Mutating a minibinder against an MXAN-0049 immunity protein

The target is the Immunity MXAN-0049 protein domain-containing protein from Enterobacteriaceae.

Target sequence: MYMWSIPEQYPNKHIGGYQYDIVSYFLFNRSIHVEKMNIHPVINYKADLNILNKYDCLPNNSLIPVINERLKIFLEAHSNNNVEFYKVDIHANDGLLKDFYILNVITKLPLINLRNSICEYIPNTEKAIMGFKKVSFIKNPPGDFSIARCSEYLSYLMLSDELVVKMKKEKFKGVAYSKITETSSS

Starting binder sequence: MDKEILKQLYELAVEFLEENGIDIEDKTFFFNAKKDYDGKIFALVEVDGTEIEVSEDGDAKFL

Predicted structure:
Amino acid sequence: MYMWSIPEQYPNKHIGGYQYDIVSYFLFNRSIHVEKMNIHPVINYKADLNILNKYDCLPNNSLIPVINERLKIFLEAHSNNNVEFYKVDIHANDGLLKDFYILNVITKLPLINLRNSICEYIPNTEKAIMGFKKVSFIKNPPGDFSIARCSEYLSYLMLSDELVVKMKKEKFKGVAYSKITETSSS
Amino acid sequence: MDKEILKQLYELAVEFLEENGIDIEDKTFFFNAKKDYDGKIFALVEVDGTEIEVSEDGDAKFL
């Protein structure tokens, strides 16, 4: 398995600012169908259109993937109907960026081995997990898995080995694939 | 992220879920906390399939 991540060399100054108070980005990381809305999410970038148009994925501080038409068409063909796409209003320095979409992954799976992970907790609690110091994943995910969020921590967007092989052939820019640590369930 | 604010969000989530009759006894909470554009902290909180949003302004709602 791989995790969908921001490329290490992606310029921090080009990470978008998701405007939460218009449409909450939590709608898009719950792995559920989202009804079409008359109001679009807004993301602001401190970059020119010609810079942003070089990327297939535009990282932002919400960590919800924002992708171009090419990557959208690819995922429609290869994700086994586990994805939906929504219009997004992207503001660049010199205008509005067209033909980009929010990716909503509508499938979640229990992929984290909580027993073999080192969790971070809300202070003075032992039951409120806010993240991981060290995360471990299950060794044998479901055989039809292509793309899913972790039900144990919805911020983690996971990709099958087979899907990542296909994505690497397309040479998409603005996304990286982090190989994860796997352990046997005990 | 400010750990005192995260503790306040946890206490708000517990209060809100209990006021709404949700059983949280011995359940694990999963927090996904972020800052908005203006620096306000808010979180997605998941407990046993129930999902809520809590904010540092003291607002809570089902999602």

The structures here are computed, not measured, so every effect on binding is a prediction.

The first trial mutates the binder with L6M+T50I, and predicted binding is stronger. In the binder's first helix, L6 rests against the target's M130, while the longer, more flexible methionine reaches the target's I122 as well. Position 50, on the third strand, makes no lasting contact before or after. Fuller coverage of a hydrophobic patch is a plausible explanation, though the mutations are not tested separately. Both enter the working design.

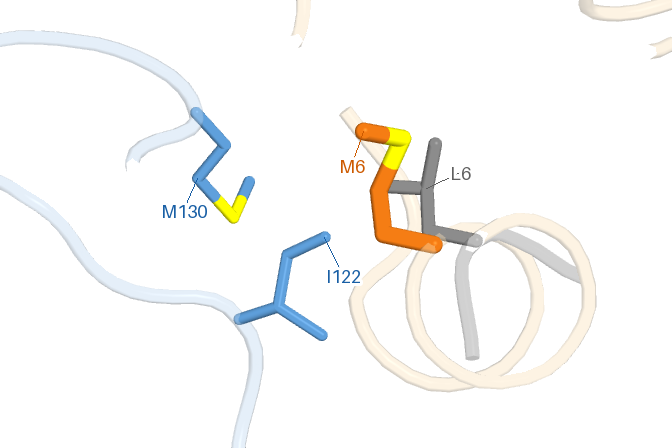
L6M beside the target's I122 and M130, with the old side chain in gray, the new one in orange and target residues in blue. Dashes in these pictures mark polar contacts in a single prediction; the text goes by what most predictions agree on, which may be fewer bonds.

K34M+L44G is inferior by the score and is dropped. On the first strand, methionine keeps the lysine's contact with the target's Y25 and adds S62. On the second, glycine gives up nearly all of the leucine's packing against the target's F26. Hydrogen bonds from binder N32 to the target's S155 backbone and from binder E53 to the target's Y20 also vanish. Glycine leaves a gap and tends to loosen strands, so it is the likelier culprit.

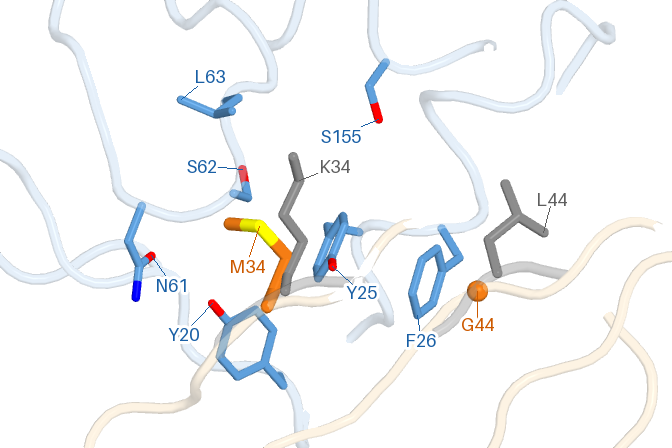
K34M+L44G with the target's Y20, Y25, F26, N61, S62, L63 and S155.

With L63E, predicted binding is much weaker. The binder's terminal leucine lies against the target's R30, and glutamate might seem a natural partner for arginine. Yet the mutant cannot be placed on the target with confidence, leaving no contacts to interpret. Perhaps nonpolar packing matters more here than opposite charge. The leucine stays.

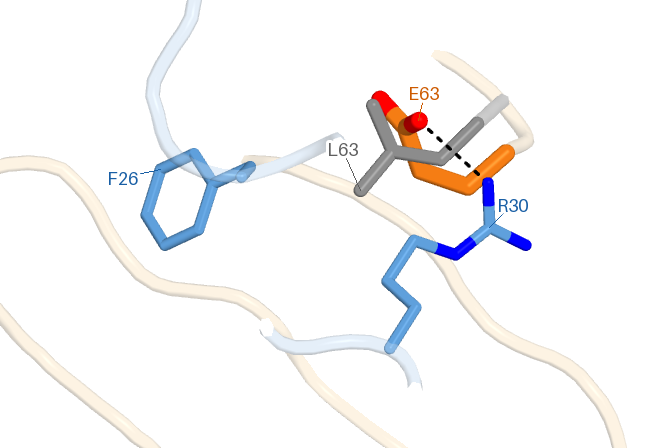
L63E with the target's F26 and R30.

K35P+Y37E+F42Y is predicted to stabilize the complex. K35 only grazes the target's Y25 and N61, whereas the backbone of P35 hydrogen-bonds to both, possibly because proline holds the first strand in a suitable shape. In the following loop, Y37 touches the target's G17; E37 instead lies along Y18 and Q19 and bonds to the Y20 backbone, despite the like charge of the target's D21 nearby. Y42, on the second strand, preserves the phenylalanine's packing with the target's Y20 and F26. Binder residue 34 also gains a backbone bond to the target's Y25, and binder L44 reaches the target's R30. The mutations share the credit and are all carried forward.

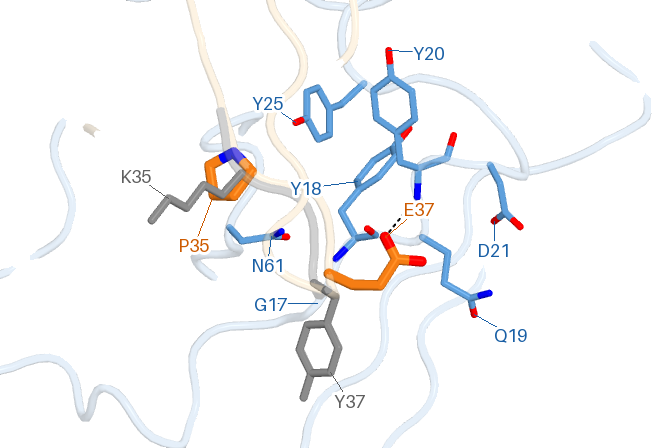
Y37E and K35P with the target's G17 through D21, Y25 and N61.

Next comes F30L+Y42E, which is far inferior by the score. On the first strand, F30 touches the target's I129 and E152, but the smaller leucine reaches only I129. E42 still meets the target's Y20 and F26, now bringing a negative charge to those rings, and binder P35 loses its bond to the target's Y25. Either mutation could be responsible, and neither is kept.

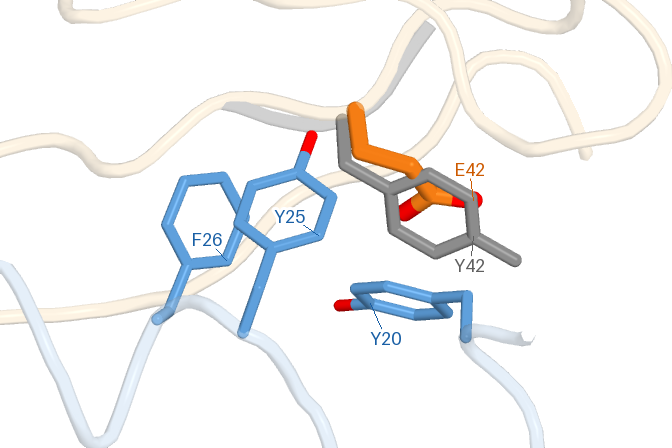
Y42E with the target's Y20, Y25 and F26.

N32S+A43M is predicted to destabilize the complex severely and is discarded. N32, on the first strand, packs against the target's Y153 and hydrogen-bonds to S155, including its backbone. A43, on the second, just brushes the target's F26. Serine may be too short for those bonds, or methionine too bulky for the alanine's place, but the modeled placement is too uncertain to tell.

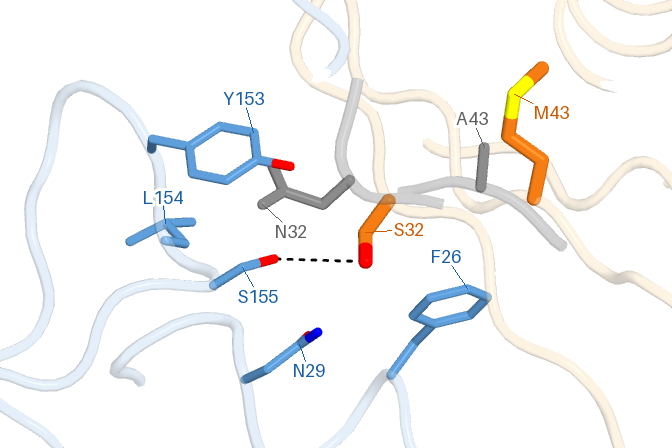
N32S+A43M with the target's F26, N29, Y153, L154 and S155.

For F30Y+L44A, predicted binding is much weaker, so the working design stands. Tyrosine adds only a hydroxyl, yet it loses the target's E152 and retains just I129. Alanine still touches the target's F26 but no longer reaches R30. Binder N32 also loses its packing on the target's Y153 and its bond to the S155 backbone. These modest chemical changes seem to disturb a close fit, though their shares are unknown.

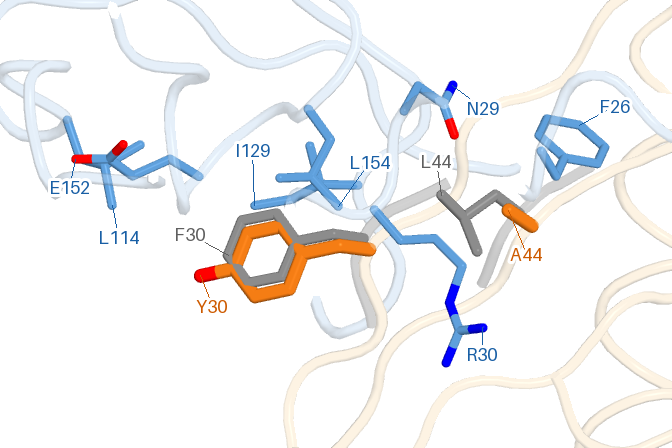
L44A and F30Y with the target's F26, N29, R30, L114, I129, E152 and L154.

F29M is superior by the score and joins the working design. Both residues pack against the target's A128 and make backbone hydrogen bonds to K127 and I129, pairing the binder's first strand with the target. The one addition is elsewhere, between binder K7 and the target's P123. A flexible side chain may let the helix settle closer, but the local contacts do not explain the gain.

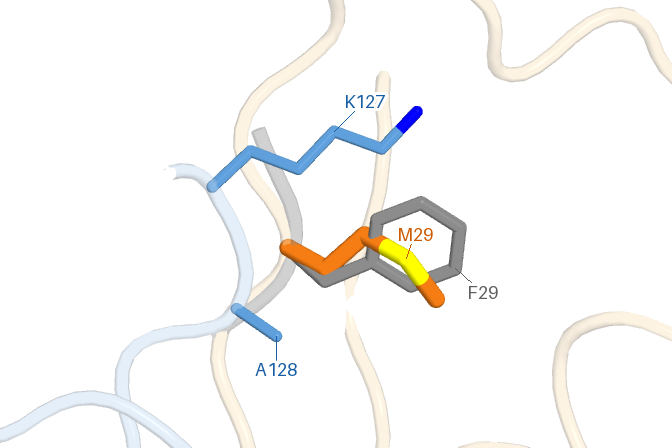
F29M with the target's K127 and A128.

M1F leaves predicted binding essentially unchanged. The binder's first methionine touches the target's M130, while phenylalanine finds no steady partner. Some packing appears elsewhere, including binder F30 against the target's L114. The terminal contact looks dispensable, but with nothing gained overall, M1 remains.

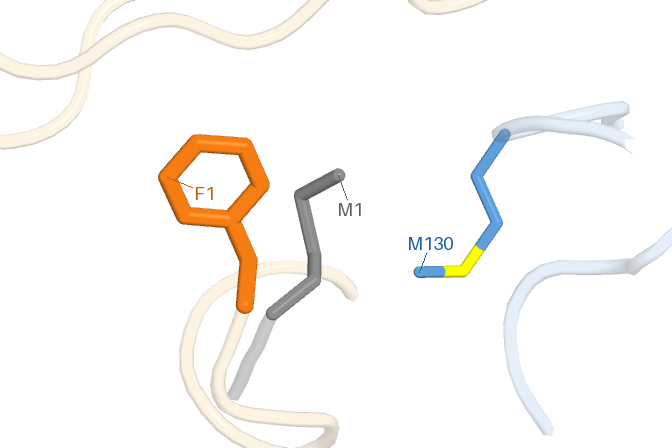
M1F with the target's M130.

A43I+L44D is far inferior by the score and is set aside. Isoleucine loses the alanine's faint contact with the target's F26. Aspartate forms a salt bridge with the target's R30 but abandons the leucine's packing on F26, and binder N32 loses its hydrogen bonds to the target's S155. The salt bridge apparently cannot make up for these losses. Every replacement of L44 so far shrinks it and fares poorly, though always alongside another mutation.

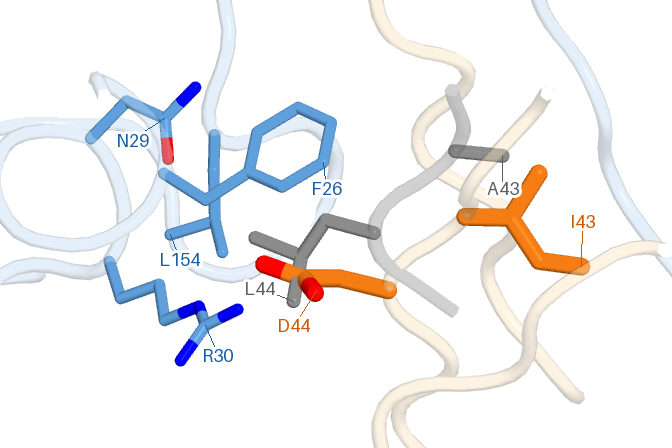
L44D and A43I with the target's F26, N29, R30 and L154.

K34R+E46M makes predicted binding stronger. Arginine keeps the lysine's packing and backbone bond with the target's Y25, and trades contacts with N29 and S62 for packing on L63 and a bond to the N61 backbone. On the second strand, E46 has no steady partner, whereas methionine reaches the target's hydrophobic L154. Binder E51 also gains a salt bridge to the target's K108. Either the arginine's reach or the new nonpolar contact could be helping, and both mutations are adopted.

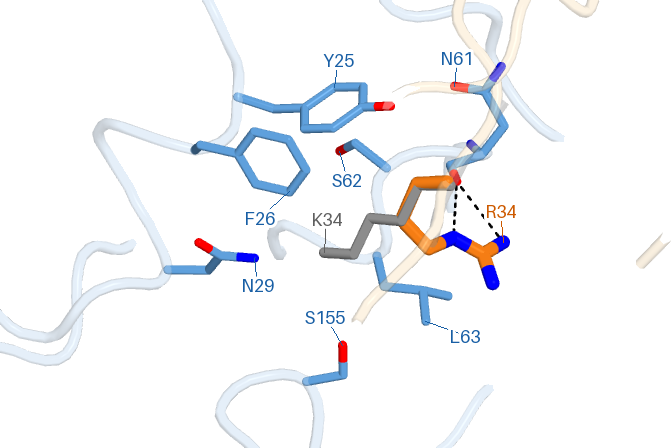
K34R with the target's Y25, F26, N29, N61, S62, L63 and S155.

K3L+R34V+Y42I is predicted to destabilize the complex greatly. In the helix, leucine keeps the lysine's contact with the target's P123 and adds M130, while I42 still touches the target's Y20 and F26. The short valine, however, retains only packing on the target's Y25, losing L63 and the bonds to Y25 and N61. Binder D36 also comes away from the target's Y20 and N61. The damage appears to center on this stretch of the first strand, and all the mutations are rejected.

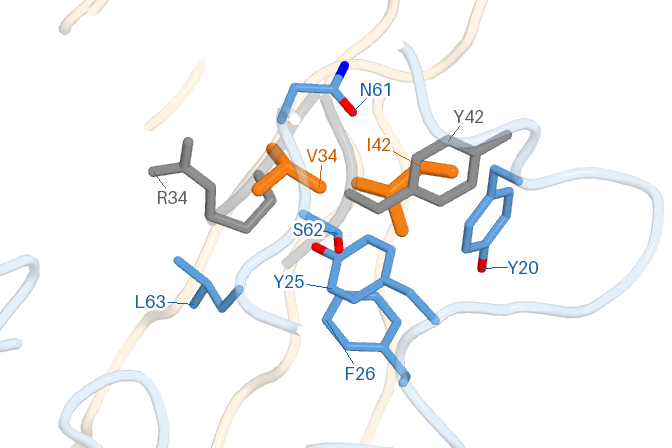
R34V and Y42I with the target's Y20, Y25, F26, N61, S62 and L63.

With K3Y+N32Q+Y42A, predicted binding is weaker. Y3 keeps the target's P123 and adds M130 and a hydrogen bond to E120. Q32 preserves the asparagine's contacts and extends to the target's L154. But A42 no longer reaches the target's F26, and the binder's R34 and L44 lose the target's N61 and R30, respectively. Thinner packing around F26 may outweigh the additions, none of which is carried forward.

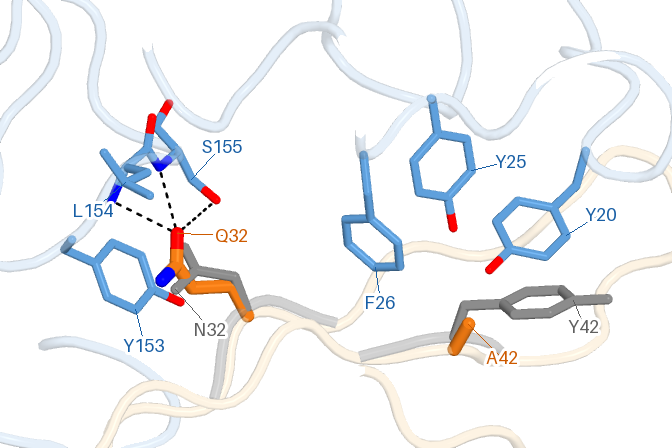
N32Q and Y42A with the target's Y20, Y25, F26, Y153, L154 and S155.

K27E+F30E+R34K is far inferior by the score and is not retained. Loop position 27 only skims the target's K127 with either charge. E30 gives up the target's L114, I129 and E152 for Y153, and K34 swaps the target's N61 and L63 for S62. Lysine served at 34 in earlier working designs, so suspicion falls mainly on F30E, which puts an acid by a largely hydrophobic patch and the target's own E152.

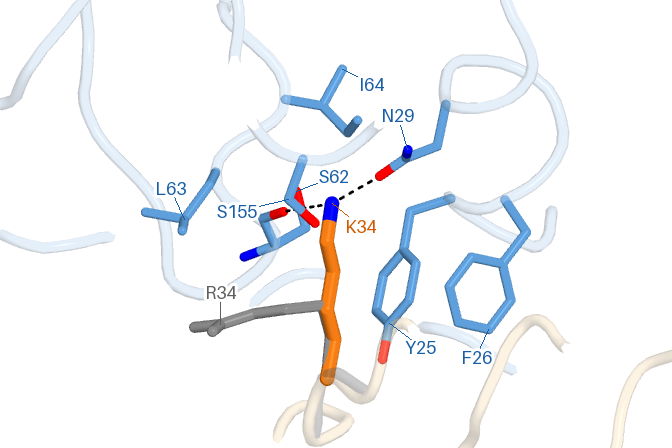
R34K with the target's Y25, F26, N29, S62, L63, I64 and S155.

Y42E by itself makes predicted binding much weaker. Glutamate still packs on the target's Y20 and F26 and even hydrogen-bonds to Y20. However, binder R34 and P35 lose their bonds to the target's Y25, and R34 loses the target's N61. This mutation alone is enough to unsettle the neighboring strand, so tyrosine stays.

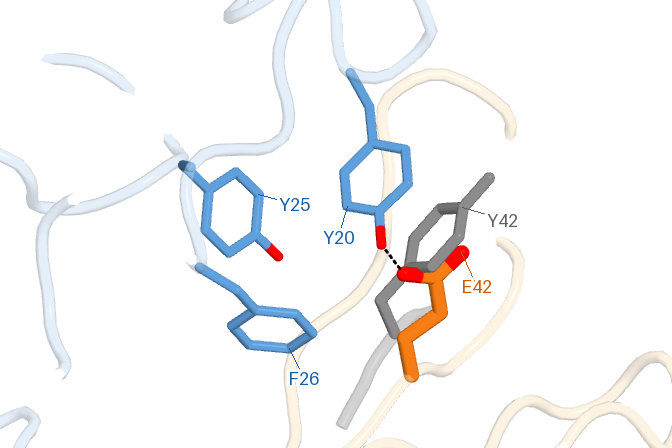
Y42E with the target's Y20, Y25 and F26.

Y42K is about level by the score and does not displace the working design. Lysine also lies against the target's Y20 and F26, although binder E37 loses its backbone bond to the target's Y18 and binder L44 loses the target's R30. A ring is evidently not essential here. Lysine's long chain and positive tip may suit aromatic neighbors in a way that glutamate's negative charge does not.

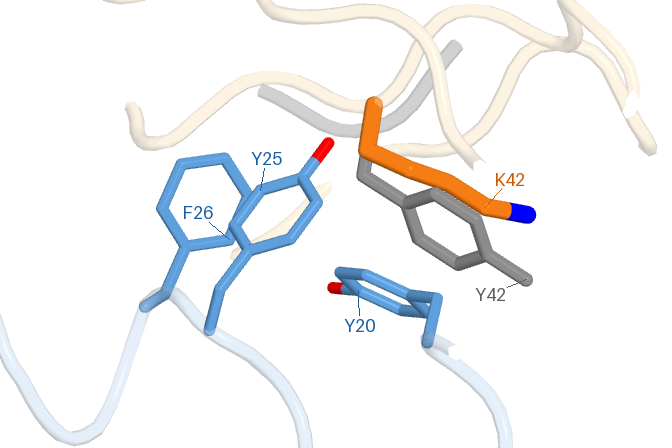
Y42K with the target's Y20, Y25 and F26.

D36R is predicted to destabilize the complex sharply and is dropped. Arginine keeps the aspartate's contact with the target's Y20 but loses its backbone bond to N61. The disruption spreads along the first strand, as R34 loses its bonds to the target's Y25 and N61, and N32 its bond to the target's S155 backbone. Greater bulk or reversed charge may push the strand out of position.

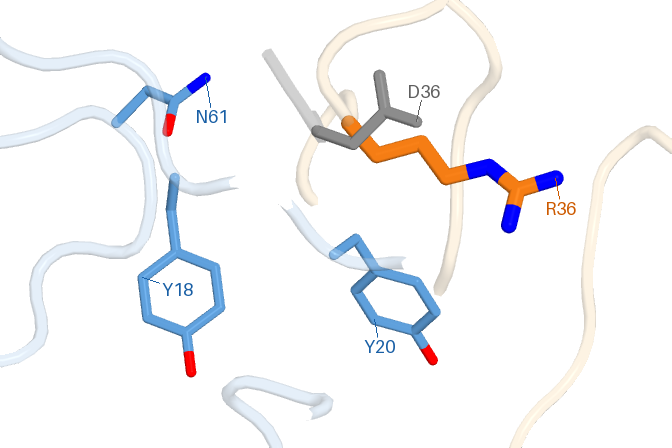
D36R with the target's Y18, Y20 and N61.

Predicted binding is much weaker for M29T+F30H+N32H, which is rejected. Threonine preserves the methionine's contacts with the target's K127, A128 and I129. H30 bonds to the target's E152 backbone but gives up the phenylalanine's packing on L114 and I129. H32 adds the target's L154 and keeps a bond to S155, though not the one to its backbone. Lost hydrophobic packing is a likely contributor, but no mutation is isolated.

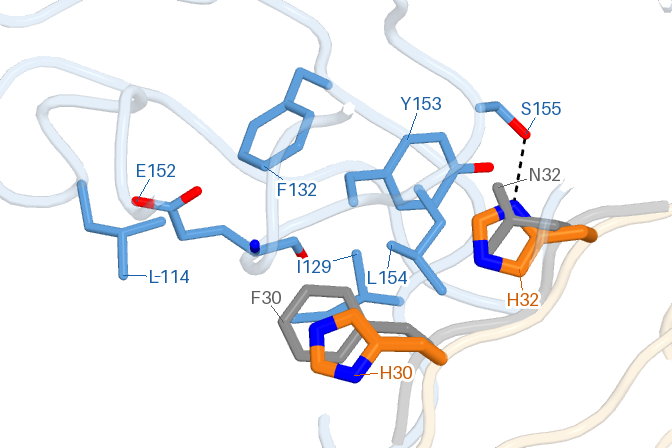
N32H and F30H with the target's L114, I129, F132 and E152 through S155.

The best design overall carries L6M+F29M+K34R+K35P+Y37E+F42Y+E46M+T50I. Its predicted binding is much stronger than that of the starting binder, and its interface is modeled with confidence.

Final binder sequence: MDKEIMKQLYELAVEFLEENGIDIEDKTMFFNARPDEDGKIYALVMVDGIEIEVSEDGDAKFL

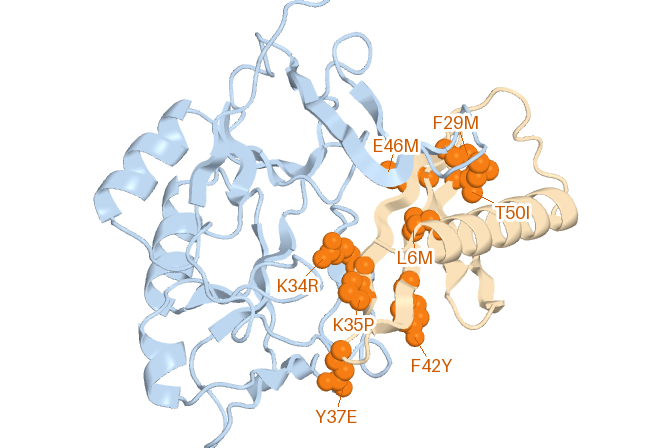
The final complex, with the target in pale blue, the binder in pale orange and side chains that differ from the start as orange spheres.

The predictions favor a binder whose first strand is held closely along the target. Binder M29 and F31 supply backbone pairing around the target's I129, F30 covers the target's L114 and I129, and N32 offers an amide to the target's S155. Further along, a long basic residue at 34, proline at 35 and aspartate at 36 go with backbone bonds to the target's Y25 and N61. Around this strand, the favored design has methionines at 6 and 46 against hydrophobic target residues, tyrosine or lysine at 42 against the target's Y20 and F26, and leucines at 44 and 63 beside the target's R30.

The clearest things to avoid are glutamate at 42 or 63 and arginine at 36, each predicted to be very costly on its own. Replacing F30, shrinking L44 and enlarging A43 also look unfavorable, though that evidence comes only from combined mutations. A new salt bridge or hydrogen bond seems a poor trade when it costs hydrophobic packing or the first strand's existing bonds.